# Design review: an antibody Fv against darcynin

The binder covers a helical face of the bacterial protein darcynin and the loops beside it. The helix presents a lysine and aspartates among alanines and phenylalanines, while a neighboring loop offers a proline.

Target sequence: MSTEPQTMTLFMLVRTTPAWLALAPKDRFAFFDAHIDPLLAAQPAVKLRFYDAEFYDARVSDVLVWETADQAAYRAIVEGLRETPFWDHYFHIVDIIPAIENAYADHYDAKLIGAAA

Starting design: VH: EVKLEESGGGLVQPGGSMKLSCAASGFKVSEKTMDWVRQSPEKGLEWVAEIMKESLGGAIHYAESVKGRFTVSRDDSKSSVYLQMNSLRAEDTGIYYCSGFYLNYWGQGTLVTVSA VL: QVVLTQSPGIMSASPGEKVTITCSASSSKYLMYWFQQKPGTSPKLWIYSTSFLSSGVPARFRGSGSGTSYSLTISRMEAEDAATYYCQQNGDNYVTFGGGTKLEIK

Structure prediction before any mutation:
Amino acid sequence: MSTEPQTMTLFMLVRTTPAWLALAPKDRFAFFDAHIDPLLAAQPAVKLRFYDAEFYDARVSDVLVWETADQAAYRAIVEGLRETPFWDHYFHIVDIIPAIENAYADHYDAKLIGAAA
Amino acid sequence: EVKLEESGGGLVQPGGSMKLSCAASGFKVSEKTMDWVRQSPEKGLEWVAEIMKESLGGAIHYAESVKGRFTVSRDDSKSSVYLQMNSLRAEDTGIYYCSGFYLNYWGQGTLVTVSA
Amino acid sequence: QVVLTQSPGIMSASPGEKVTITCSASSSKYLMYWFQQKPGTSPKLWIYSTSFLSSGVPARFRGSGSGTSYSLTISRMEAEDAATYYCQQNGDNYVTFGGGTKLEIK
Repeated sequence: MSTEPQTMTLFMLVRTTPAWLALAPKDRFAFFDAHIDPLLAAQPAVKLRFYDAEFYDARVSDVLVWETADQAAYRAIVEGLRETPFWDHYFHIVDIIPAIENAYADHYDAKLIGAAA
Repeated sequence: EVKLEESGGGLVQPGGSMKLSCAASGFKVSEKTMDWVRQSPEKGLEWVAEIMKESLGGAIHYAESVKGRFTVSRDDSKSSVYLQMNSLRAEDTGIYYCSGFYLNYWGQGTLVTVSA
Repeated sequence: QVVLTQSPGIMSASPGEKVTITCSASSSKYLMYWFQQKPGTSPKLWIYSTSFLSSGVPARFRGSGSGTSYSLTISRMEAEDAATYYCQQNGDNYVTFGGGTKLEIK
């Protein structure tokens, strides 16, 4: 039984809406800087990476990759997002897929999948 | 916690110069678009200048009323944004605010008085 | 360049009255933002992206509008709502404020 907090990766699949696509760029920047970034800054234990997906998937426009061992911090960010137009107004939340990197290898003390060494 | 604190205001003669500072904490000044906004009883709130975050190219924009006289800069190592004001005029009198996160966070303001 | 015209410049309302403050914009390209300012304090972002309340703003406030016509509405005036309200829009290379509306309690 591990006593260490377990790091999870959460793949949040989203699709831009017509409301988002109609915004002038500076209103998009203002929205993120003023209302999204403070949610992230309040939870430094959570890392976010943004990936463009519209070139490869007709349903999903972006993938937000959340990484943390602090699930309460992740949930606080999500509760905050749901209080803004991010959630189902500018972006439709298609799915959230939680995952644990190389859990099989960690369990059996085996070589990490995809590692060079 | 995001905090902004302006300093450097005071009394200055017309034609003079003054440099305002905005000390920031809780974020890196190069990572956020920053604005200077001034306020007077006659004009209310009046936008002065903006420096865009570095990830958007760091462009600097000025209100027409100050273009050519005012210069915005920033310095991450000092966690600060600056407003260099030259050729000051009576109509530049007012409280000057530093603002970040697209006007979501404001400092307390610093008073600039341009008077003979 | 966008010009914002706020109306009225000053008004009074009794407790419980509905209040409407308007802001006309010369361009339909951008969203509207509203700021509340009380004497001796810095402006506070009150309503963003035309219709969304900032955190902590009472539910009696509403932002609405589209195109060139926008409003801030208070469904039931309270004494704490007495303040000056400014509308604001972002432009590509500028920021514009309205002239302000001073709202007083009767």

Binder residues carry HC or LC for the heavy or light chain, numbered sequentially along each; residues without a prefix belong to the target. All structures and changes in binding are computed, not measured. Each trial modifies the parent, the best design so far.

## The helix face and its flanks

Trial 1 makes HC Y102F, at a tyrosine lying against the target's Lys26, Phe29, Ala30 and Asp33. The binder bearing it is predicted to perform like the parent, which stays. Phenylalanine keeps the same contacts, suggesting that the hydroxyl adds little.

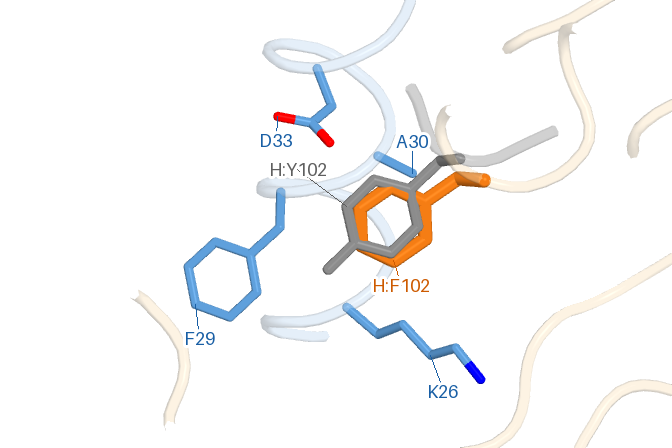
HC Y102F, with the old side chain gray, the new one orange, and target Lys26, Phe29, Ala30 and Asp33 blue. Here and below, any dashes link polar atoms that lie close in one sampled model; the text counts only contacts that most of the models share.

Trial 2 makes LC Y30L/Y48R/D92Y. LC Tyr48, a framework residue, rests on Phe31, His35 and Pro85; LC Asp92 grazes Lys26, and LC Tyr30 has no stable contact. The variant shows greatly reduced predicted binding. No reliable pose emerges. Arginine may suit that largely nonpolar patch poorly, but its effect is not isolated.

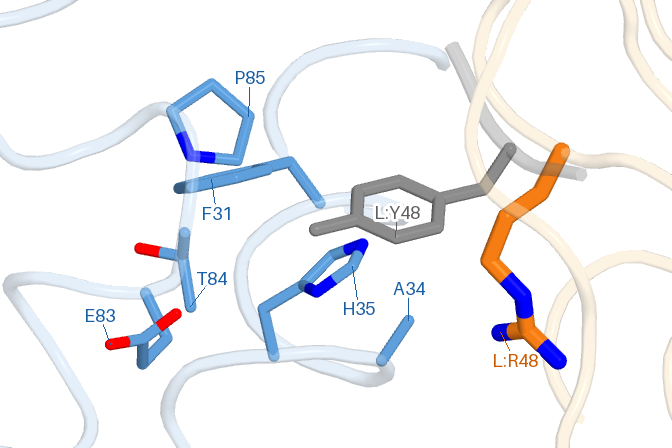
LC Y48R beside target Phe31, His35 and Pro85.

Trial 3 combines HC F101G/Y102H with LC F52M. HC Phe101 brushes Asp33 and Ala34, HC Tyr102 covers the helix, and LC Phe52 meets Pro85. In the model, the variant seems to bind far less strongly than the parent. Its placement is uncertain, so contacts cannot say which replacement matters.

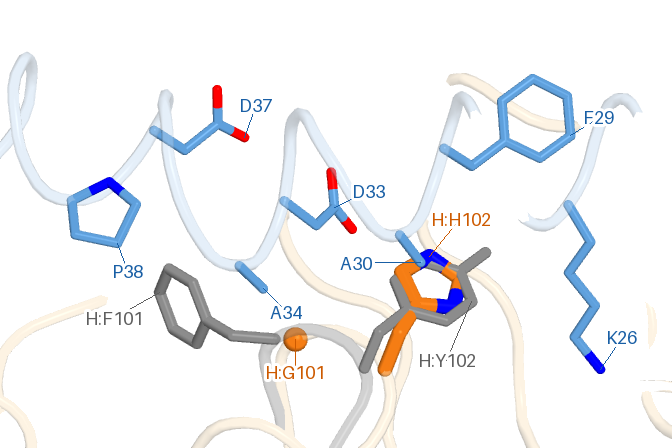
HC F101G/Y102H laid onto the parent's pose, near target Lys26, Phe29, Asp33 and Ala34.

## The light-chain rim

Trial 4 assesses LC L31V, where leucine touches Leu23 and Asp27. The binder is predicted to outperform the parent and takes its place. Valine touches the same residues, so the contacts do not explain the gain; a compact side chain may simply fit more easily.

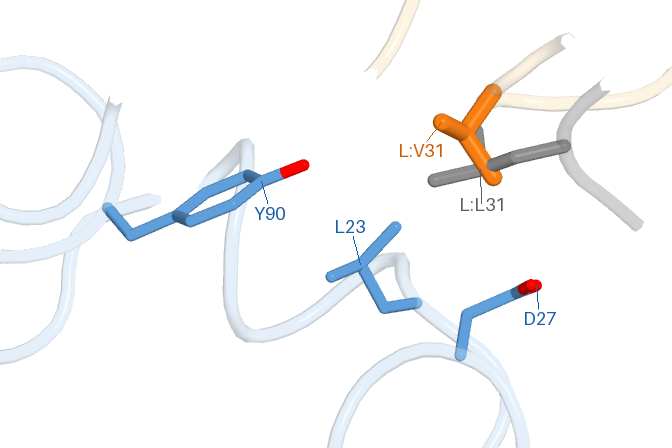
LC L31V beside target Leu23, Asp27 and Tyr90.

Trial 5 makes LC V31K/F52Y/N90Q. LC Val31 meets Leu23 and Asp27, LC Phe52 covers Thr84 and Pro85, and LC Asn90 touches Lys26 and hydrogen-bonds to Asp27. The binder bearing these replacements falls far below the parent in the prediction. With no dependable pose, the cause remains open.

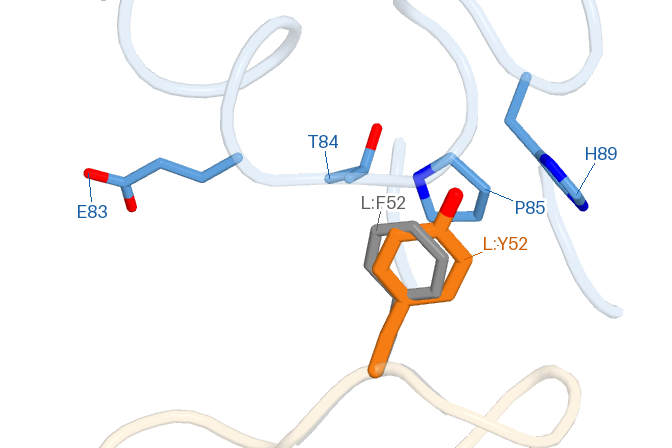
LC F52Y laid onto the parent's pose, near target Thr84, Pro85 and His89.

## Around Asp33

Trial 6 combines HC G58S/F101N with LC S54D. Of the old residues, only HC Phe101 reaches the target, lightly, at Asp33 and Ala34. The variant shows improved predicted binding and becomes the parent. HC Asn101 lies against Asp33 and hydrogen-bonds to its backbone, LC Asp54 grazes His35, and HC Ser58 finds no lasting partner. The new bond may help offset the lost contacts of HC Lys32 with Asp37, HC Asn104 with Ala34 and LC Tyr94 with Lys26, though no replacement is isolated.

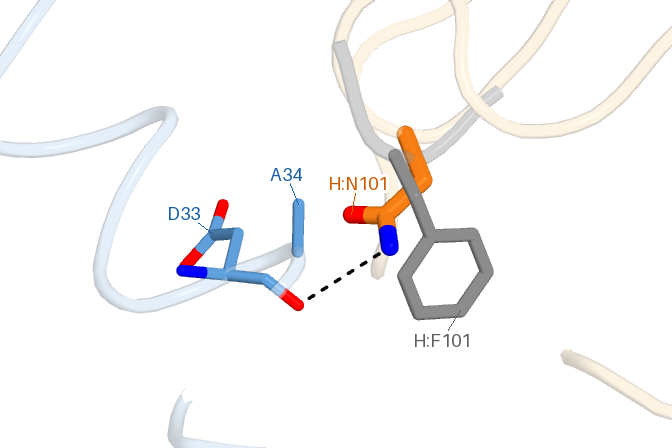
HC F101N beside target Asp33 and Ala34.

Trial 7 combines HC N101G with LC F52M/D92E. The old residues respectively bond to Asp33, cover Thr84 and Pro85, and brush Ala24 and Lys26. It seems from the model that this variant binds much less strongly than the parent. Glycine loses the backbone bond and methionine keeps only Pro85, while glutamate grazes Lys26. Either loss could matter, despite a new salt bridge from HC Lys32 to Asp33.

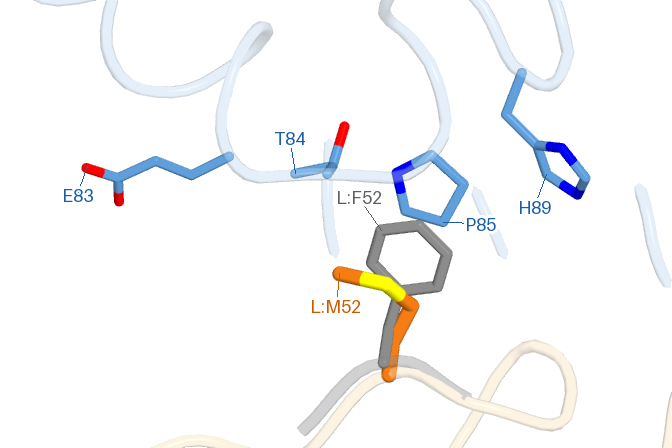
LC F52M beside target Thr84, Pro85 and His89.

Trial 8 assesses HC Y102R, at the ring spanning Lys26 to Asp33. The binder is predicted to underperform the parent by a wide margin. It has no trustworthy pose; a flexible cation beside Lys26 is plausibly a poor substitute for a flat ring.

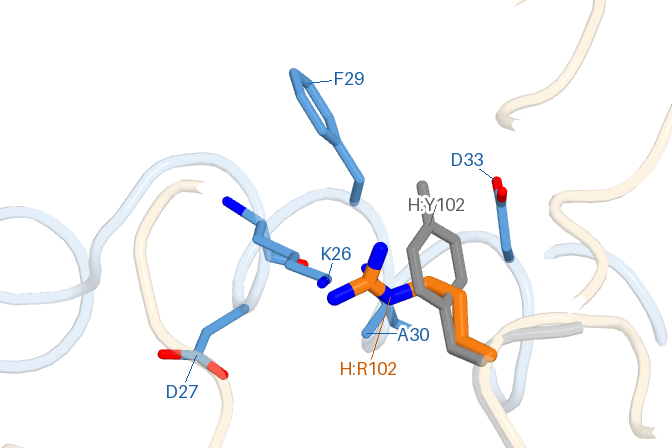
HC Y102R laid onto the parent's pose, near target Lys26, Phe29, Ala30 and Asp33.

Trial 9 pairs HC N101G with LC Y33L, at residues that hydrogen-bond to the Asp33 backbone and to Asp27, respectively. The binder bearing both is computed to fall far short of the parent. Both bonds disappear, probably outweighing new contacts elsewhere with Ala34, His89 and Lys26.

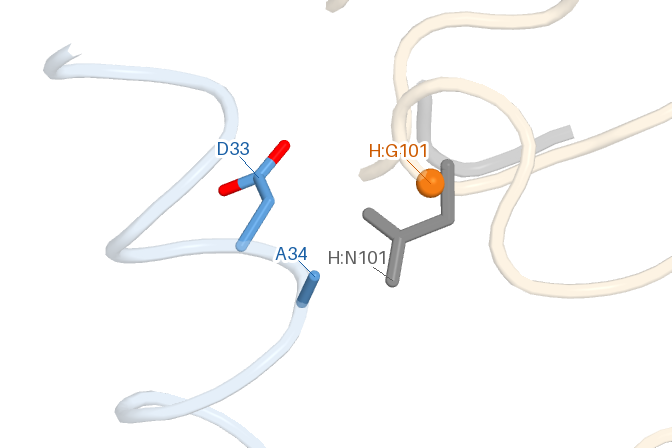
HC N101G beside target Asp33 and Ala34.

## The Pro85 loop and the neighboring helix

Trial 10 pairs HC K53R with LC F52W. The lysine forms a salt bridge with Asp33, and the phenylalanine covers Thr84 and Pro85. The variant shows improved modelled binding and is carried forward. Arginine keeps the bridge and also presses against Asp33, while tryptophan extends to His89. Broader contact at either site could account for the gain.

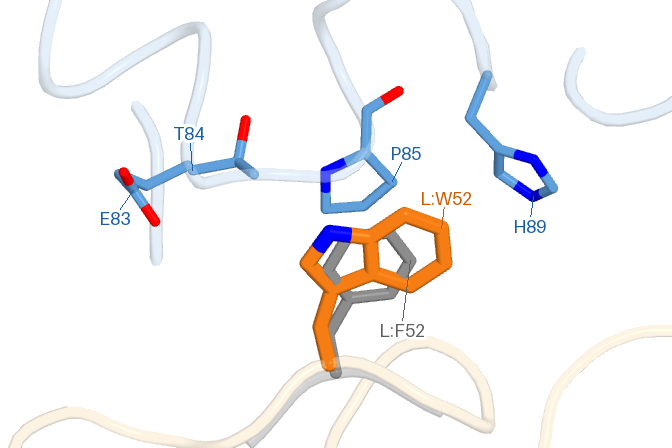
LC F52W beside target Thr84, Pro85 and His89.

Trial 11 makes HC Y102G, at the contact with Lys26, Phe29, Ala30 and Asp33. The variant appears, by computation, to bind far less strongly than the parent. Glycine holds no stable contact, presumably leaving this part of the helix uncovered.

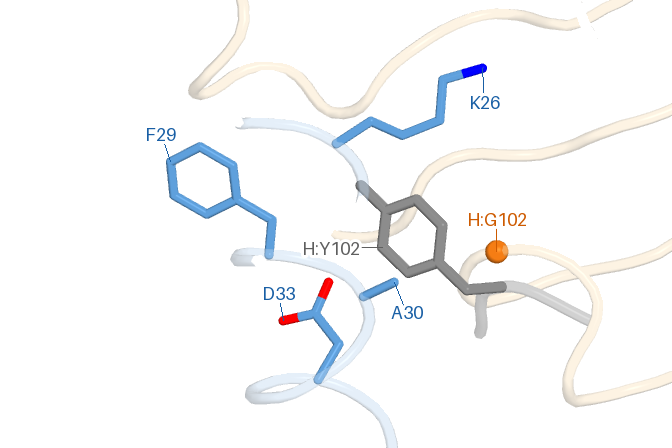
HC Y102G beside target Lys26, Phe29, Ala30 and Asp33.

Trial 12 assesses HC R53K with LC V31L/W52F, restoring the starting residues opposite Asp33, Leu23 and Asp27, and the Pro85 loop. The binder is predicted to underperform the parent. Lysine keeps the salt bridge but loses the extra packing. Both LC positions keep their partners, including His89, so reaching that histidine does not require tryptophan. The lost packing may contribute, but the replacements cannot be separated.

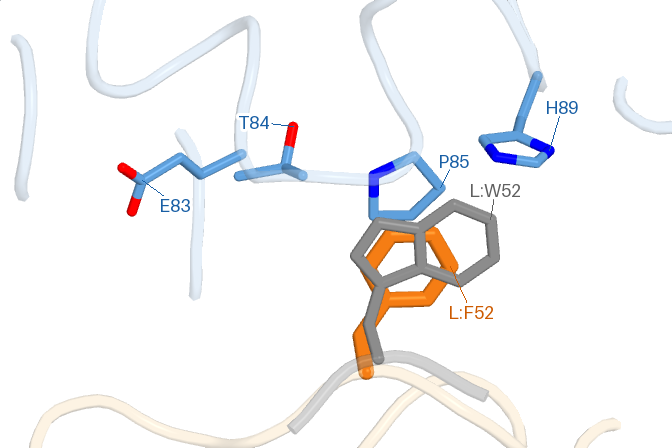
LC W52F beside target Thr84, Pro85 and His89.

## From Leu23 along the helix

Trial 13 makes LC V31F, where valine sits against Leu23 and Asp27. The binder bearing it is expected to perform far below the parent. No pose is reliable, but since valine also beats leucine, limited room is a reasonable inference.

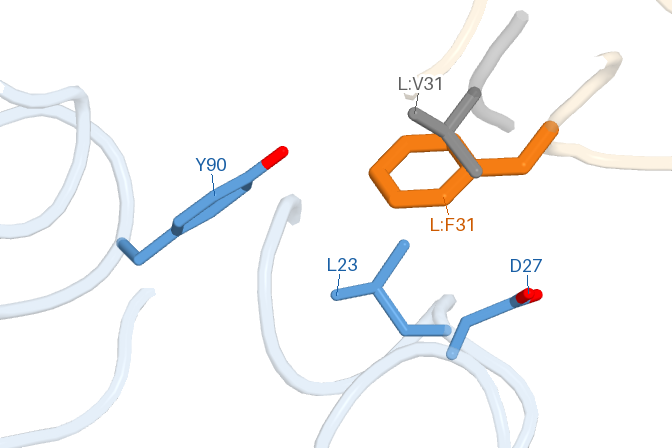
LC V31F beside target Leu23, Asp27 and Tyr90.

Trial 14 makes HC N101R, at the asparagine bonded to the Asp33 backbone. The variant shows sharply reduced predicted binding. Arginine finds no steady partner, and HC Tyr102 loses Lys26, Phe29 and Asp33. The long side chain seems to disturb its neighbor's seating, which new contacts elsewhere with Asp37, Ala34 and Lys26 do not offset.

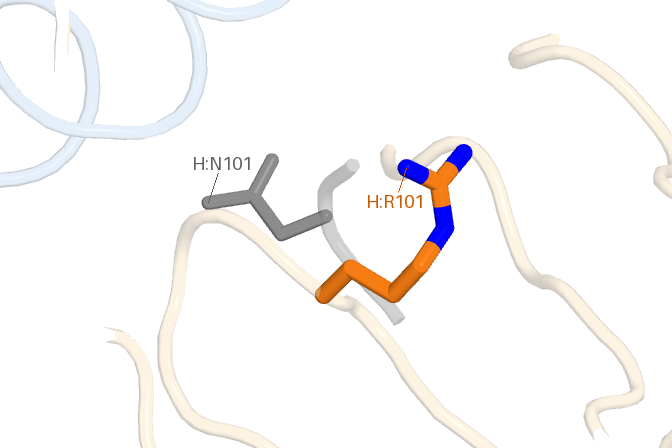
HC N101R, with the parent laid onto the new pose and no target residue near enough to draw.

Trial 15 makes HC Y102S, again at the ring across the helix face. The model suggests that this variant binds much less strongly than the parent. Serine reaches only Ala30, so a hydroxyl apparently cannot stand in for the ring.

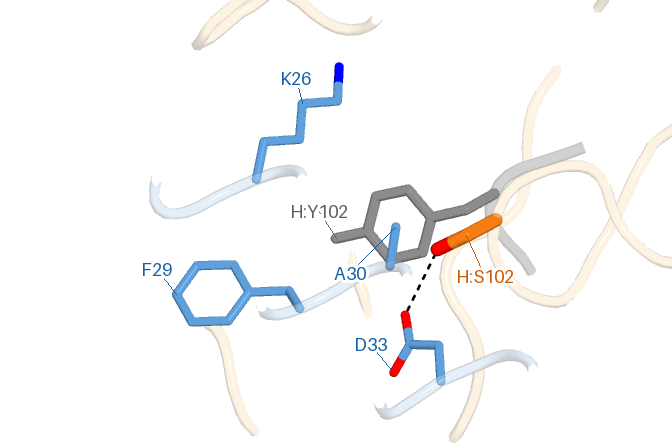
HC Y102S beside target Lys26, Phe29, Ala30 and Asp33.

Trial 16 assesses HC E50D/R53Q with LC Y48R. The HC residues form salt bridges with Lys26 and Asp33, respectively, and LC Tyr48 rests on Phe31, His35 and Pro85. The binder is predicted to underperform the parent heavily. The pose shifts: HC Asp50 keeps its bridge, HC Gln53 disengages, and LC Arg48 meets Ala34 instead. Hydrogen bonds from HC Asn101 to Asp33 and LC Ser49 to Tyr90 also go. New salt bridges to Lys26 and Asp33 seem unable to repay these losses.

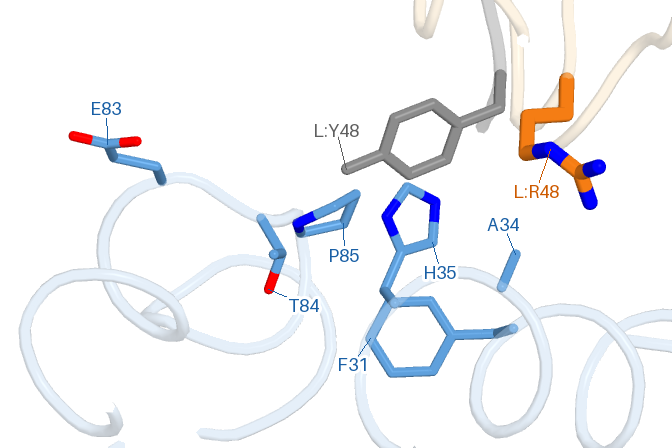
LC Y48R beside target Phe31, Ala34, His35 and Pro85.

Trial 17 combines HC Y102M/N104L with LC Y30V. HC Tyr102 spans the helix, HC Asn104 brushes Ala34 and His35, and LC Tyr30 now rests on Ala22. The binder bearing these replacements is predicted to fall far behind the parent. Methionine keeps only Lys26 and Ala30, while leucine grazes Ala34 and valine Ala22. Asp33 gains HC Lys32 but loses HC Asn101 and the packing of HC Arg53. Thinner coverage of the helix is a likely contributor.

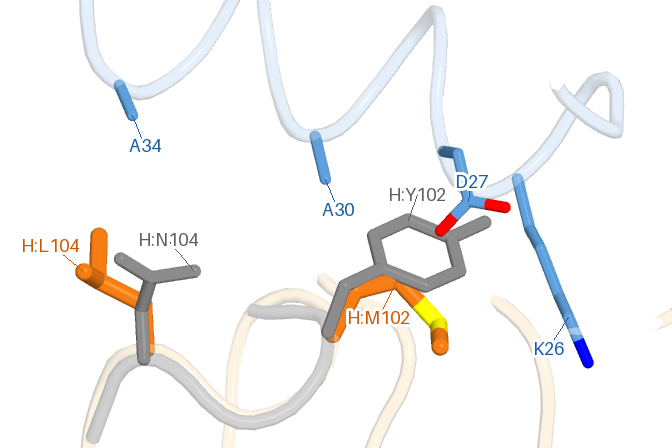
HC Y102M/N104L, with the parent laid onto the new pose, near target Lys26, Asp27, Ala30 and Ala34.

## The interface as a whole

The best design comes from trial 10 and carries HC K53R/G58S/F101N and LC L31V/F52W/S54D. It is predicted to bind far better than the start, with a confidently modelled interface.

Final design: VH: EVKLEESGGGLVQPGGSMKLSCAASGFKVSEKTMDWVRQSPEKGLEWVAEIMRESLGSAIHYAESVKGRFTVSRDDSKSSVYLQMNSLRAEDTGIYYCSGNYLNYWGQGTLVTVSA VL: QVVLTQSPGIMSASPGEKVTITCSASSSKYVMYWFQQKPGTSPKLWIYSTSWLDSGVPARFRGSGSGTSYSLTISRMEAEDAATYYCQQNGDNYVTFGGGTKLEIK

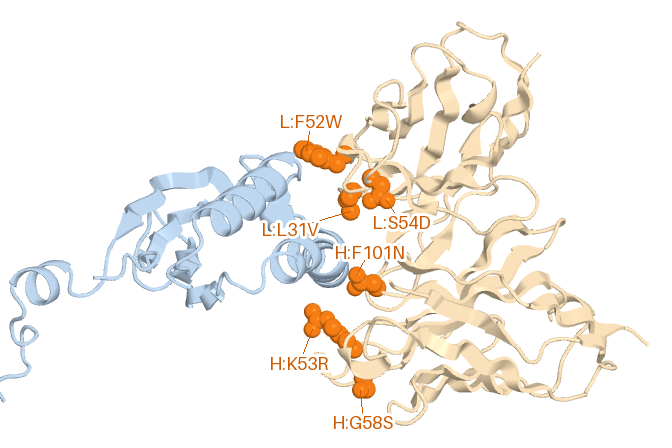
The final complex, with the target pale blue, the binder pale orange and side chains that differ from the start as orange spheres.

The predictions favor tyrosine or phenylalanine at HC 102, lying across Lys26, Phe29, Ala30 and Asp33. Polar partners surround it: HC Glu50 and the LC Tyr94 backbone bond for Lys26, LC Tyr33 and LC Asn90 for Asp27, and HC Arg53 and HC Asn101 for Asp33. They also favor compact valine at LC 31 and aromatic cover near Pro85 from LC Tyr48 and LC Trp52. The gains involving HC Arg53, HC Asn101 and LC Trp52 come from combined replacements, so their individual shares are uncertain.

The predictions argue against glycine, serine or arginine at HC 102, arginine at HC 101 and phenylalanine at LC 31. Glycine at HC 101, arginine at LC 48 and methionine at LC 52 are also suspect, though tested only in combinations. On this surface, extra salt bridges do not appear to compensate for lost ring packing and hydrogen bonds.